The starting design is a nanobody that sits against a PqqD family protein from Dyadobacter sediminis, laying its CDR3 loop along a strand of the target and against a neighbouring helix.

Target sequence: MTTYSLKKQDLVHSTFGETSLWMIKENGHIVELNESAQFIIDLLSQQNQTADSILAAVCAEYDVAASECQSDVTQTIDDLVMAGLLDVC

Starting nanobody: DVQLQESGGGLVQAGGSLRLSCAASGSTLRDYSVGWWRQAPGKEREFVARINIDGSIELADSVKGRFTISIDSAENTLALQMNRLKPEDTAVYYCFAERRLRYWGQGTQVTVSS

Co-folded model of the target and the binder:
Amino acid sequence: MTTYSLKKQDLVHSTFGETSLWMIKENGHIVELNESAQFIIDLLSQQNQTADSILAAVCAEYDVAASECQSDVTQTIDDLVMAGLLDVC
Amino acid sequence: DVQLQESGGGLVQAGGSLRLSCAASGSTLRDYSVGWWRQAPGKEREFVARINIDGSIELADSVKGRFTISIDSAENTLALQMNRLKPEDTAVYYCFAERRLRYWGQGTQVTVSS
């Protein structure tokens, strides 16, 4: 079963106002998350998740149908992996 | 992973020019909304310029007519040409690339002396 995990040990998190900033320790690169991306990171800070469990949680939080947000959620997860915030387990 | 590195900052006399560059690796800048913000000491970050994914350009009112933003697709670099610089333009300049996430460079200092 494919799951995602937050790469906590590789990251520094900072909040400035409503903005969440994440720095990759190795190279100092900084990524700014929007509200929905930060919501996904918060889920993964609690436990590892599958793409389906992330989608279900996002749909419940923002009161939208899965068919309306599946592509965006999937692409956001992919972007978070490529940015170095998430691992695929 | 989009990695951004600014260069070209420095000390310049008022009325002078500087060209900032932002080299990108890991992804093609044309696939992102790209641009510049700046932050002067003790002040909040201020928007400077952006090229949207559709190619449209936005400039802050304070820099219109003086600054030009462009992408060199062959070199995968973002440039900010700054002319007729004023002491008020003194700041650390940060480039960004944005799609769902916004990626920031580490900044380059521009100092405009009178």
């Amino acid at each position: 079963m494919t799951t995602y995990s937050l790469k906590k040990q590789d990251l520094v998190h900072s909040t400035f106002g409503e903005t969440s900033l994440w720095m990759i320790k190795e190279n100092g690169h900084i990524v700014e998350l929007n509200e929905s991306a930060q919501f996904i990171i918060d889920l993964l800070s609690q436990q590892n998740q599958t793409a389906d469990s992330i989608l279900a949680a996002v749909c419940a939080e923002y009161d939208v149908a899965a068919s309306e947000c599946q592509s965006d959620v999937t692409q956001t997860i992919d972007d978070l992996v490529m940015a170095g915030l998430l691992d695929v387990c | 992973d989009v990695q951004l590195q600014e260069s070209g900052g420095g000390l310049v006399q008022a009325g002078g020019s500087l060209r900032l560059s932002c080299a990108a690796s890991g992804s093609t800048l044309r696939d992102y909304s790209v641009g510049w913000w700046r932050q002067a000491p003790g002040k909040e970050r201020e928007f400077v310029a952006r090229i949207n994914i559709d190619g449209s350009i936005e400039l802050a009112d304070s820099v219109k007519g003086r600054f030009t933003i462009s992408i060199d697709s062959a070199e995968n670099t973002l440039a900010l040409q700054m002319n007729r610089l004023k002491p008020e333009d003194t700041a650390v300049y940060y480039c960004f690339a944005e799609r769902r996430l916004r990626y920031w460079g580490q900044g380059t200092q521009v100092t405009v002396s009178s």

None of these binders has been made or tested, so all structures and outcomes are computed. Numbering runs sequentially along each chain, not by an antibody scheme.

Binder Arg102 and Trp104 pair backbone to backbone with the target strand at Glu32 and Ile30, respectively. Binder Leu101 and Tyr103 lie between strand and helix, while binder Arg99 and Arg100 form salt bridges to the helix's aspartates. Each mutant is built on the best design so far, the incumbent, and compared with it.

## Positions 26, 27, 32 and 103

Is the nanobody predicted to bind better with Gly26Lys, Ser27Thr, Tyr32Leu and Tyr103Val? The three CDR1 residues make no steady contact, while Tyr103 rests on target Val31 and Ala83.

Yes, better, and this mutant becomes the incumbent. Val103 meets target His29, and the binder's N-terminus settles in, with backbone hydrogen bonds from Val2 to target Met82 and from Leu4 to target His29. The smaller valine may allow this, though no substitution can be credited alone.

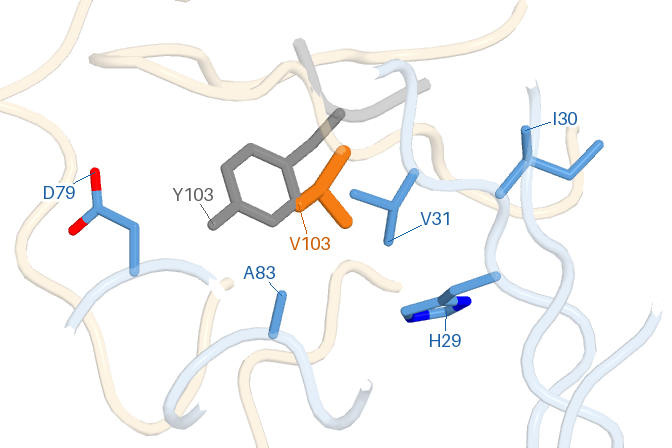
Tyr103Val is shown with the old side chain gray, the new one orange, and target residues including His29, Val31 and Ala83 blue. In every panel, a dashed line is a polar contact in that particular model; the text follows the consensus of the predictions, so the two can differ.

## Positions 26, 56, 99 and 103

What is the computed verdict on Lys26Gly, Ser56Thr, Arg99Asn and Val103Tyr? Lys26 grazes target Met82, Ser56 in CDR2 has no steady partner, Arg99 pairs with target Asp79, and Val103 touches target His29.

Detrimental. Asn99 hydrogen-bonds to target Asp79, Tyr103 regains its earlier contacts, and binder Arg100 moves its salt bridge from target Asp72 to Asp79. Which change causes the loss is unclear.

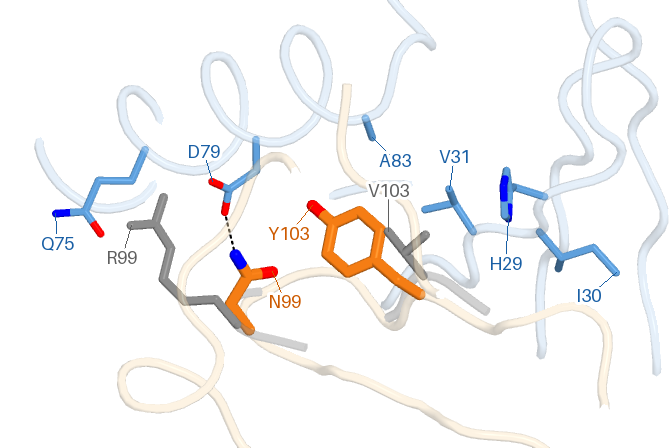
Val103Tyr and Arg99Asn appear with target His29, Val31, Asp79 and Ala83.

## Positions 99, 100, 102 and 103

Is the modelled complex favoured or disfavoured by Arg99Ser, Arg100Gly, Arg102Tyr and Val103Asp? On the target, Arg99 holds Asp79, Arg100 holds Asp72 and Gln75, Arg102 pairs with the Glu32 backbone, and Val103 meets His29.

Strongly disfavoured. No reliable binding arrangement emerges. Removing three positive charges and adding a negative one probably suits this acidic surface poorly.

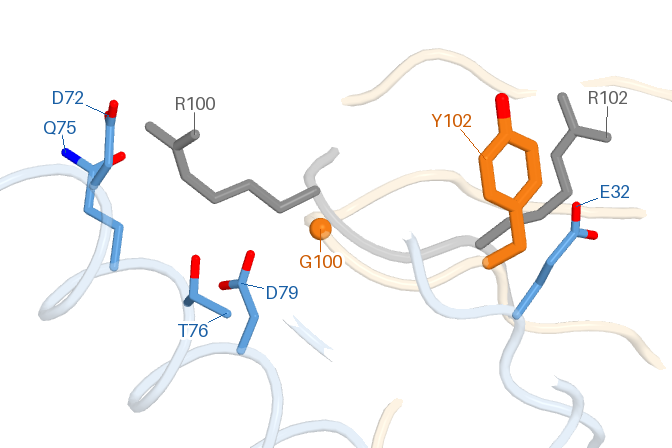
Arg102Tyr and Arg100Gly are laid onto the incumbent's pose near target Glu32, Asp72 and Gln75.

## Position 99

How does Arg99Asp affect predicted recognition, given that the arginine forms a salt bridge with target Asp79?

Recognition suffers badly, and the binder cannot be placed with confidence. The substitution would bring two carboxylates together, so repulsion is the likely reason.

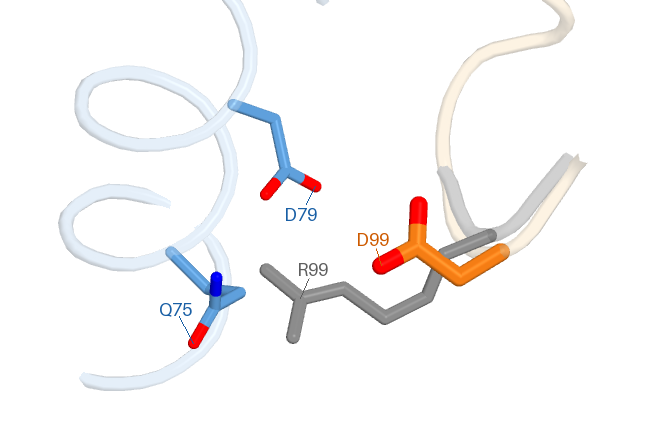
Arg99Asp is shown beside target Gln75 and Asp79.

## Positions 28, 31, 99 and 103

Say the binder carries Thr28Ile, Asp31Glu, Arg99Gly and Val103Tyr: gain, loss or no real change? The two CDR1 residues lack steady contacts, while Arg99 engages target Asp79 and Val103 target His29.

No real change is predicted, and the incumbent stays. Gly99 has no lasting contact, Tyr103 covers target Val31 and Ala83, and binder Arg102 gains a salt bridge to target Glu32. The bridge from position 99 thus seems dispensable here, perhaps because other contacts compensate.

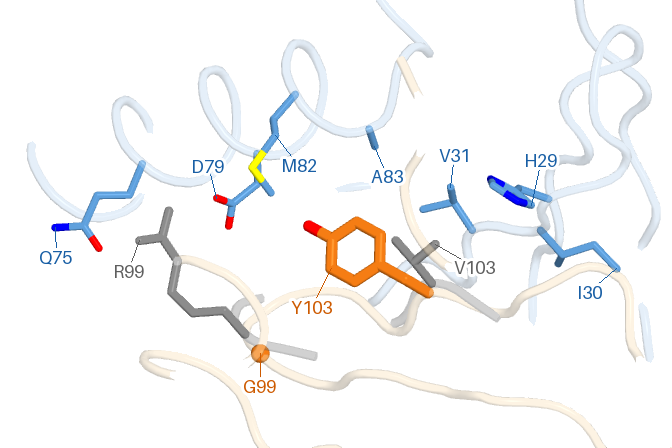
Val103Tyr and Arg99Gly appear with target His29, Val31, Asp79 and Ala83.

## Position 100

Is it true that Arg100Gln would leave binding unaffected? The arginine forms a salt bridge with target Asp72 and a hydrogen bond with target Gln75.

No, predicted binding rises sharply, and the substitution is carried forward. Gln100 keeps the bond to target Gln75, lies against Thr76 and makes a backbone hydrogen bond to Asp79. Binder Arg99 also settles against that aspartate. Glutamine probably fits the helix surface more snugly than the longer arginine, outweighing the lost charge pair.

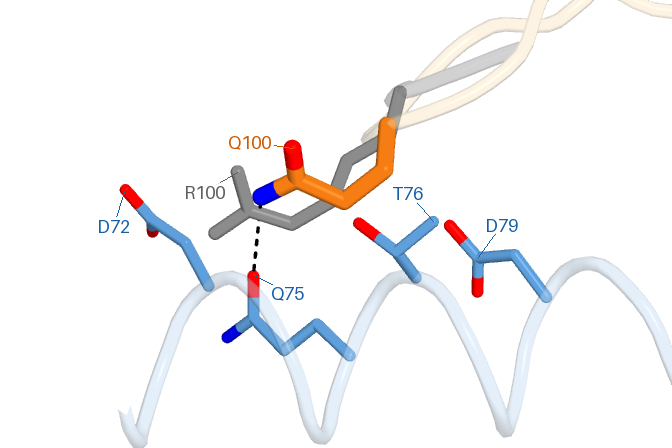
Arg100Gln is shown with target Asp72, Gln75, Thr76 and Asp79.

## Positions 99, 100, 102 and 103

What is the verdict on Arg99Pro, Gln100Asp, Arg102Ser and Val103Ile? The first two residues grip the target helix around Gln75 and Asp79, Arg102 pairs with target Glu32, and Val103 now only brushes target Ile30, Val31 and Ala83.

Highly detrimental in the prediction, with no dependable pose. Proline may distort the loop and aspartate may repel the acidic helix, but their effects cannot be separated from the rest.

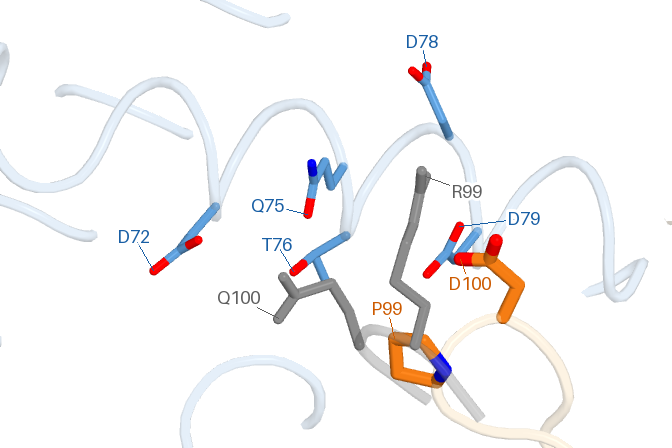
Gln100Asp and Arg99Pro are laid onto the incumbent's pose near target Asp72, Gln75 and Asp79.

## Position 100

Does Gln100Thr favour or disfavour the complex? The glutamine touches Gln75, Thr76 and Asp79 on the target helix.

The modelled complex is strongly disfavoured. Thr100 hydrogen-bonds to target Asp79 and still touches Gln75, but loses the hydrogen bond to Gln75 and the contact with Thr76. A short, branched side chain apparently cannot span the same surface.

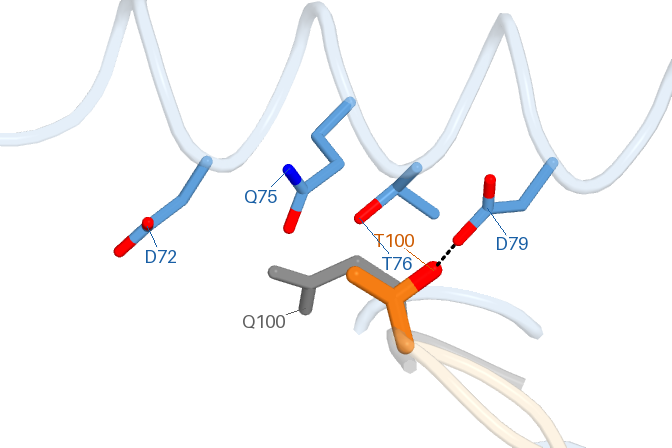
Gln100Thr is shown with target Gln75, Thr76 and Asp79.

## Position 100

What does Gln100Asn do to recognition? It shortens by one carbon the side chain that bonds to target Gln75 and rests on Thr76.

Predicted recognition suffers. Asn100 still touches target Thr76 and hydrogen-bonds to Gln75, Asp79 and Asn34. However, binder Leu4 loses its bond to target His29, and binder Arg99 lies less closely on target Asp79. The shorter amide may reach its partners only by shifting the binder.

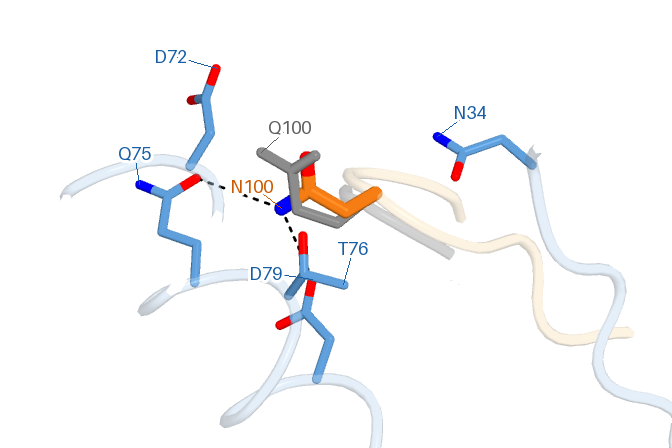
Gln100Asn is shown with target Asn34, Gln75, Thr76 and Asp79.

## Positions 26, 99, 101 and 102

Suppose Lys26Tyr, Arg99Trp, Leu101Ile and Arg102Gly go in together: gain, loss or neither? On the target, Lys26 skims Met82, Arg99 meets Gln75 and Asp79, Leu101 nestles among Val31, Leu33, Asp79 and Leu80, and Arg102 pairs with Glu32.

A large predicted loss, with no trustworthy placement. Losing two arginines and putting flexible glycine in the pairing strand could both matter, but no single substitution can be blamed.

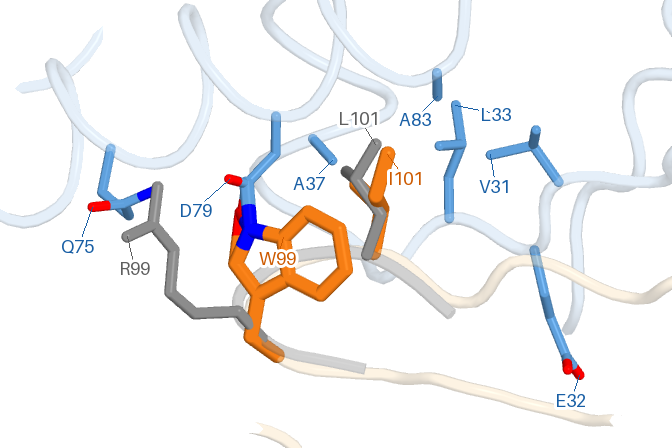
Leu101Ile and Arg99Trp appear with target Val31, Leu33, Gln75 and Asp79.

## Position 101

Would Leu101Phe leave binding unaffected? The leucine occupies the largely hydrophobic pocket formed by target Val31, Leu33, Asp79 and Leu80.

No, computed binding drops steeply, and the pose becomes uncertain. Phenylalanine is hydrophobic too, so its rigid ring is probably too bulky for the gap between strand and helix.

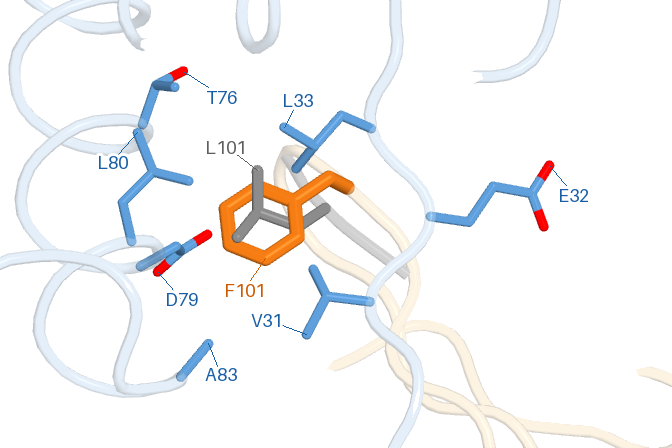
Leu101Phe is shown among target Val31, Leu33, Asp79 and Leu80.

## Position 101

Is the nanobody expected to bind better with Leu101Ile, which reshapes the side chain lying against target Val31, Leu33, Asp79 and Leu80?

Yes, better, and this mutant is the new incumbent. Ile101 touches the same residues. Binder Gln100 gains a hydrogen bond to target Asp72 and binder Arg102 closes against target Glu32, although binder Leu4 loses its bond to target His29. Moving the branch toward the backbone may seat the loop better without adding volume.

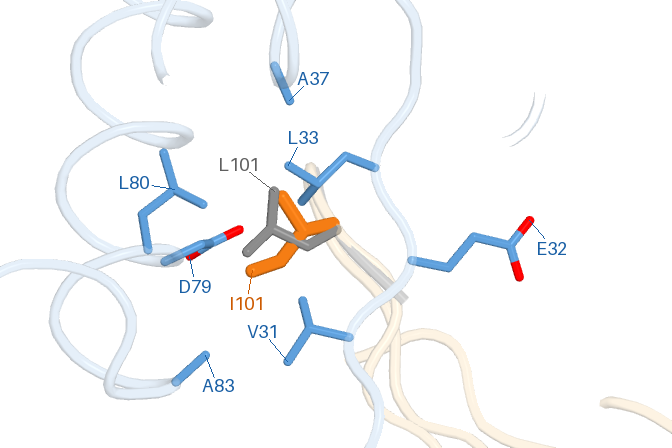
Leu101Ile is shown among target Val31, Leu33, Asp79 and Leu80.

## Positions 26, 99, 100 and 102

What verdict goes to Lys26Ala, Arg99Phe, Gln100Leu and Arg102Tyr? Lys26 grazes target Met82, Arg99 and Gln100 together cover target Asp72, Gln75, Thr76 and Asp79, and Arg102 lies along target Glu32.

Very detrimental to predicted binding, with no convincing complex. Nonpolar side chains at 99 and 100 cannot hydrogen-bond to the helix, which plausibly contributes.

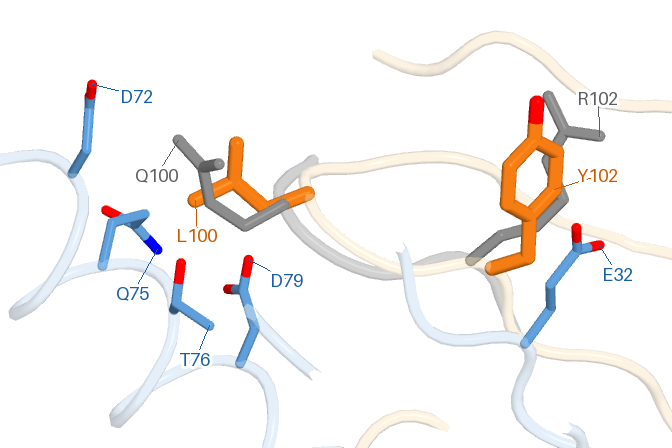
Gln100Leu and Arg102Tyr appear with target Glu32, Asp72, Gln75 and Asp79.

## Position 102

Is complex formation favoured or disfavoured by Arg102Tyr alone? The arginine rests against target Glu32 and pairs with its backbone.

Strongly disfavoured in the model. Tyr102 keeps both contacts, but target Glu32 loses its hydrogen bond to binder Trp104 and pairs with binder Arg45, while the N-terminal contacts rearrange. The contacts do not clearly explain so large a drop, though losing a positive charge beside the glutamate may contribute.

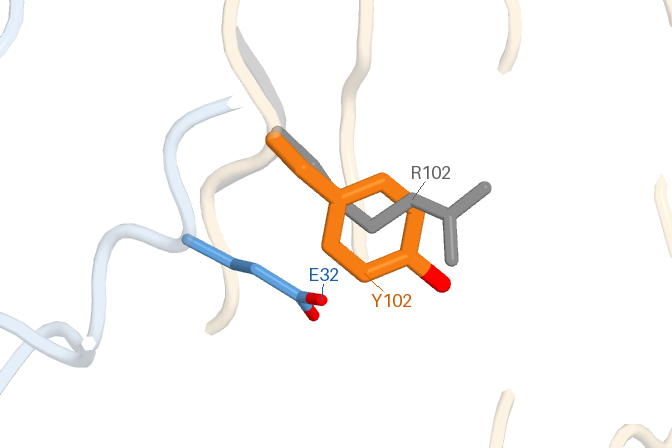
Arg102Tyr is shown beside target Glu32.

## Positions 32, 99, 100 and 103

How does recognition respond to Leu32Glu, Arg99Asn, Gln100Arg and Val103Tyr? Binder Leu32 has no steady contact, Arg99 and Gln100 hold the target helix between Asp72 and Asp79, and Val103 lightly touches target Ile30, Val31 and Ala83.

Predicted recognition suffers greatly, leaving no reliable pose to inspect. Undoing the favourable glutamine at 100 is a likely contributor, though it is not isolated here.

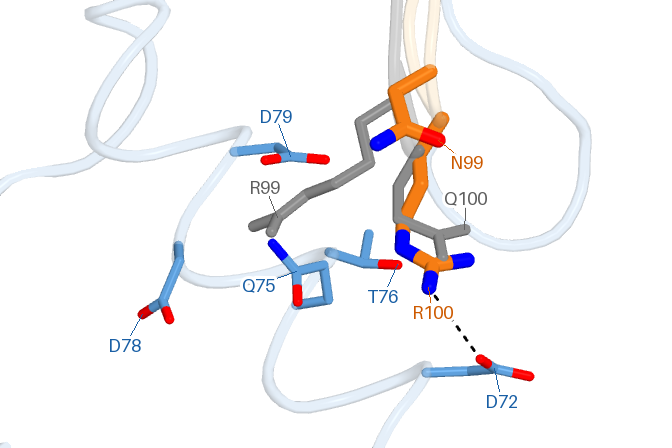
Gln100Arg and Arg99Asn appear with target Asp72, Gln75, Thr76 and Asp79.

## Position 101

Say Ile101His replaces the residue tucked among target Val31, Leu33, Asp79 and Leu80: gain, loss or no real change?

A large computed loss, and the binder finds no assured position. A polar ring probably matches neither the shape nor the oily lining of this pocket.

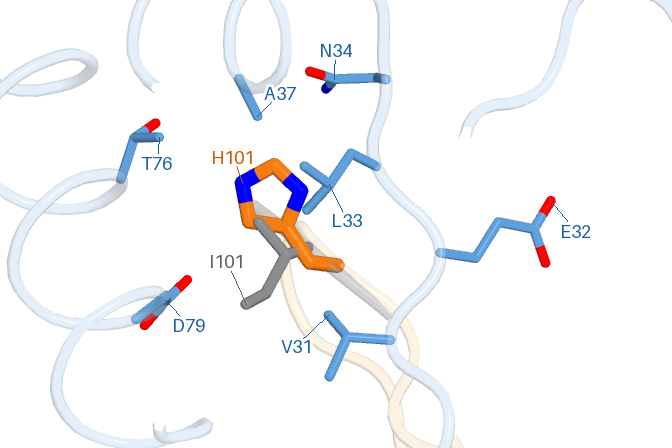
Ile101His is shown among target Val31, Leu33 and Asp79.

## The resulting design

The best design overall carries Gly26Lys, Ser27Thr, Tyr32Leu, Arg100Gln, Leu101Ile and Tyr103Val, and is predicted to bind far better than the start, with a confidently modelled interface.

Final sequence: DVQLQESGGGLVQAGGSLRLSCAASKTTLRDLSVGWWRQAPGKEREFVARINIDGSIELADSVKGRFTISIDSAENTLALQMNRLKPEDTAVYYCFAERQIRVWGQGTQVTVSS

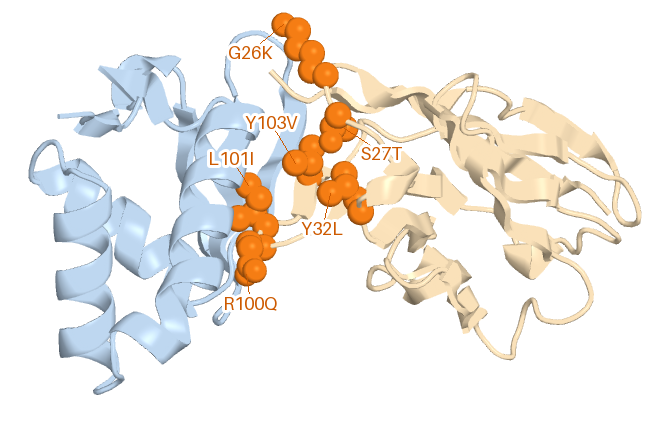
The whole complex shows the target in pale blue and the binder in pale orange, with side chains that differ from the start as orange spheres.

The predictions favour an interface carried by binder positions 99 to 102 and Trp104, with backbone pairing to target Ile30 and Glu32 and support from the binder's N-terminus near target Met82. Position 100 does best with glutamine, whose amide reaches target Asp72 and Gln75. Position 101 wants a branched aliphatic side chain, isoleucine ahead of leucine, and position 102 prefers arginine to tyrosine. Arginine at 99 suits target Asp79, although one mutant does about as well with glycine. Valine at 103 and the CDR1 substitutions are never assessed alone.

The same predictions argue against an acid at 99, shorter side chains at 100, rings at 101, and replacing several of the loop's central residues at once.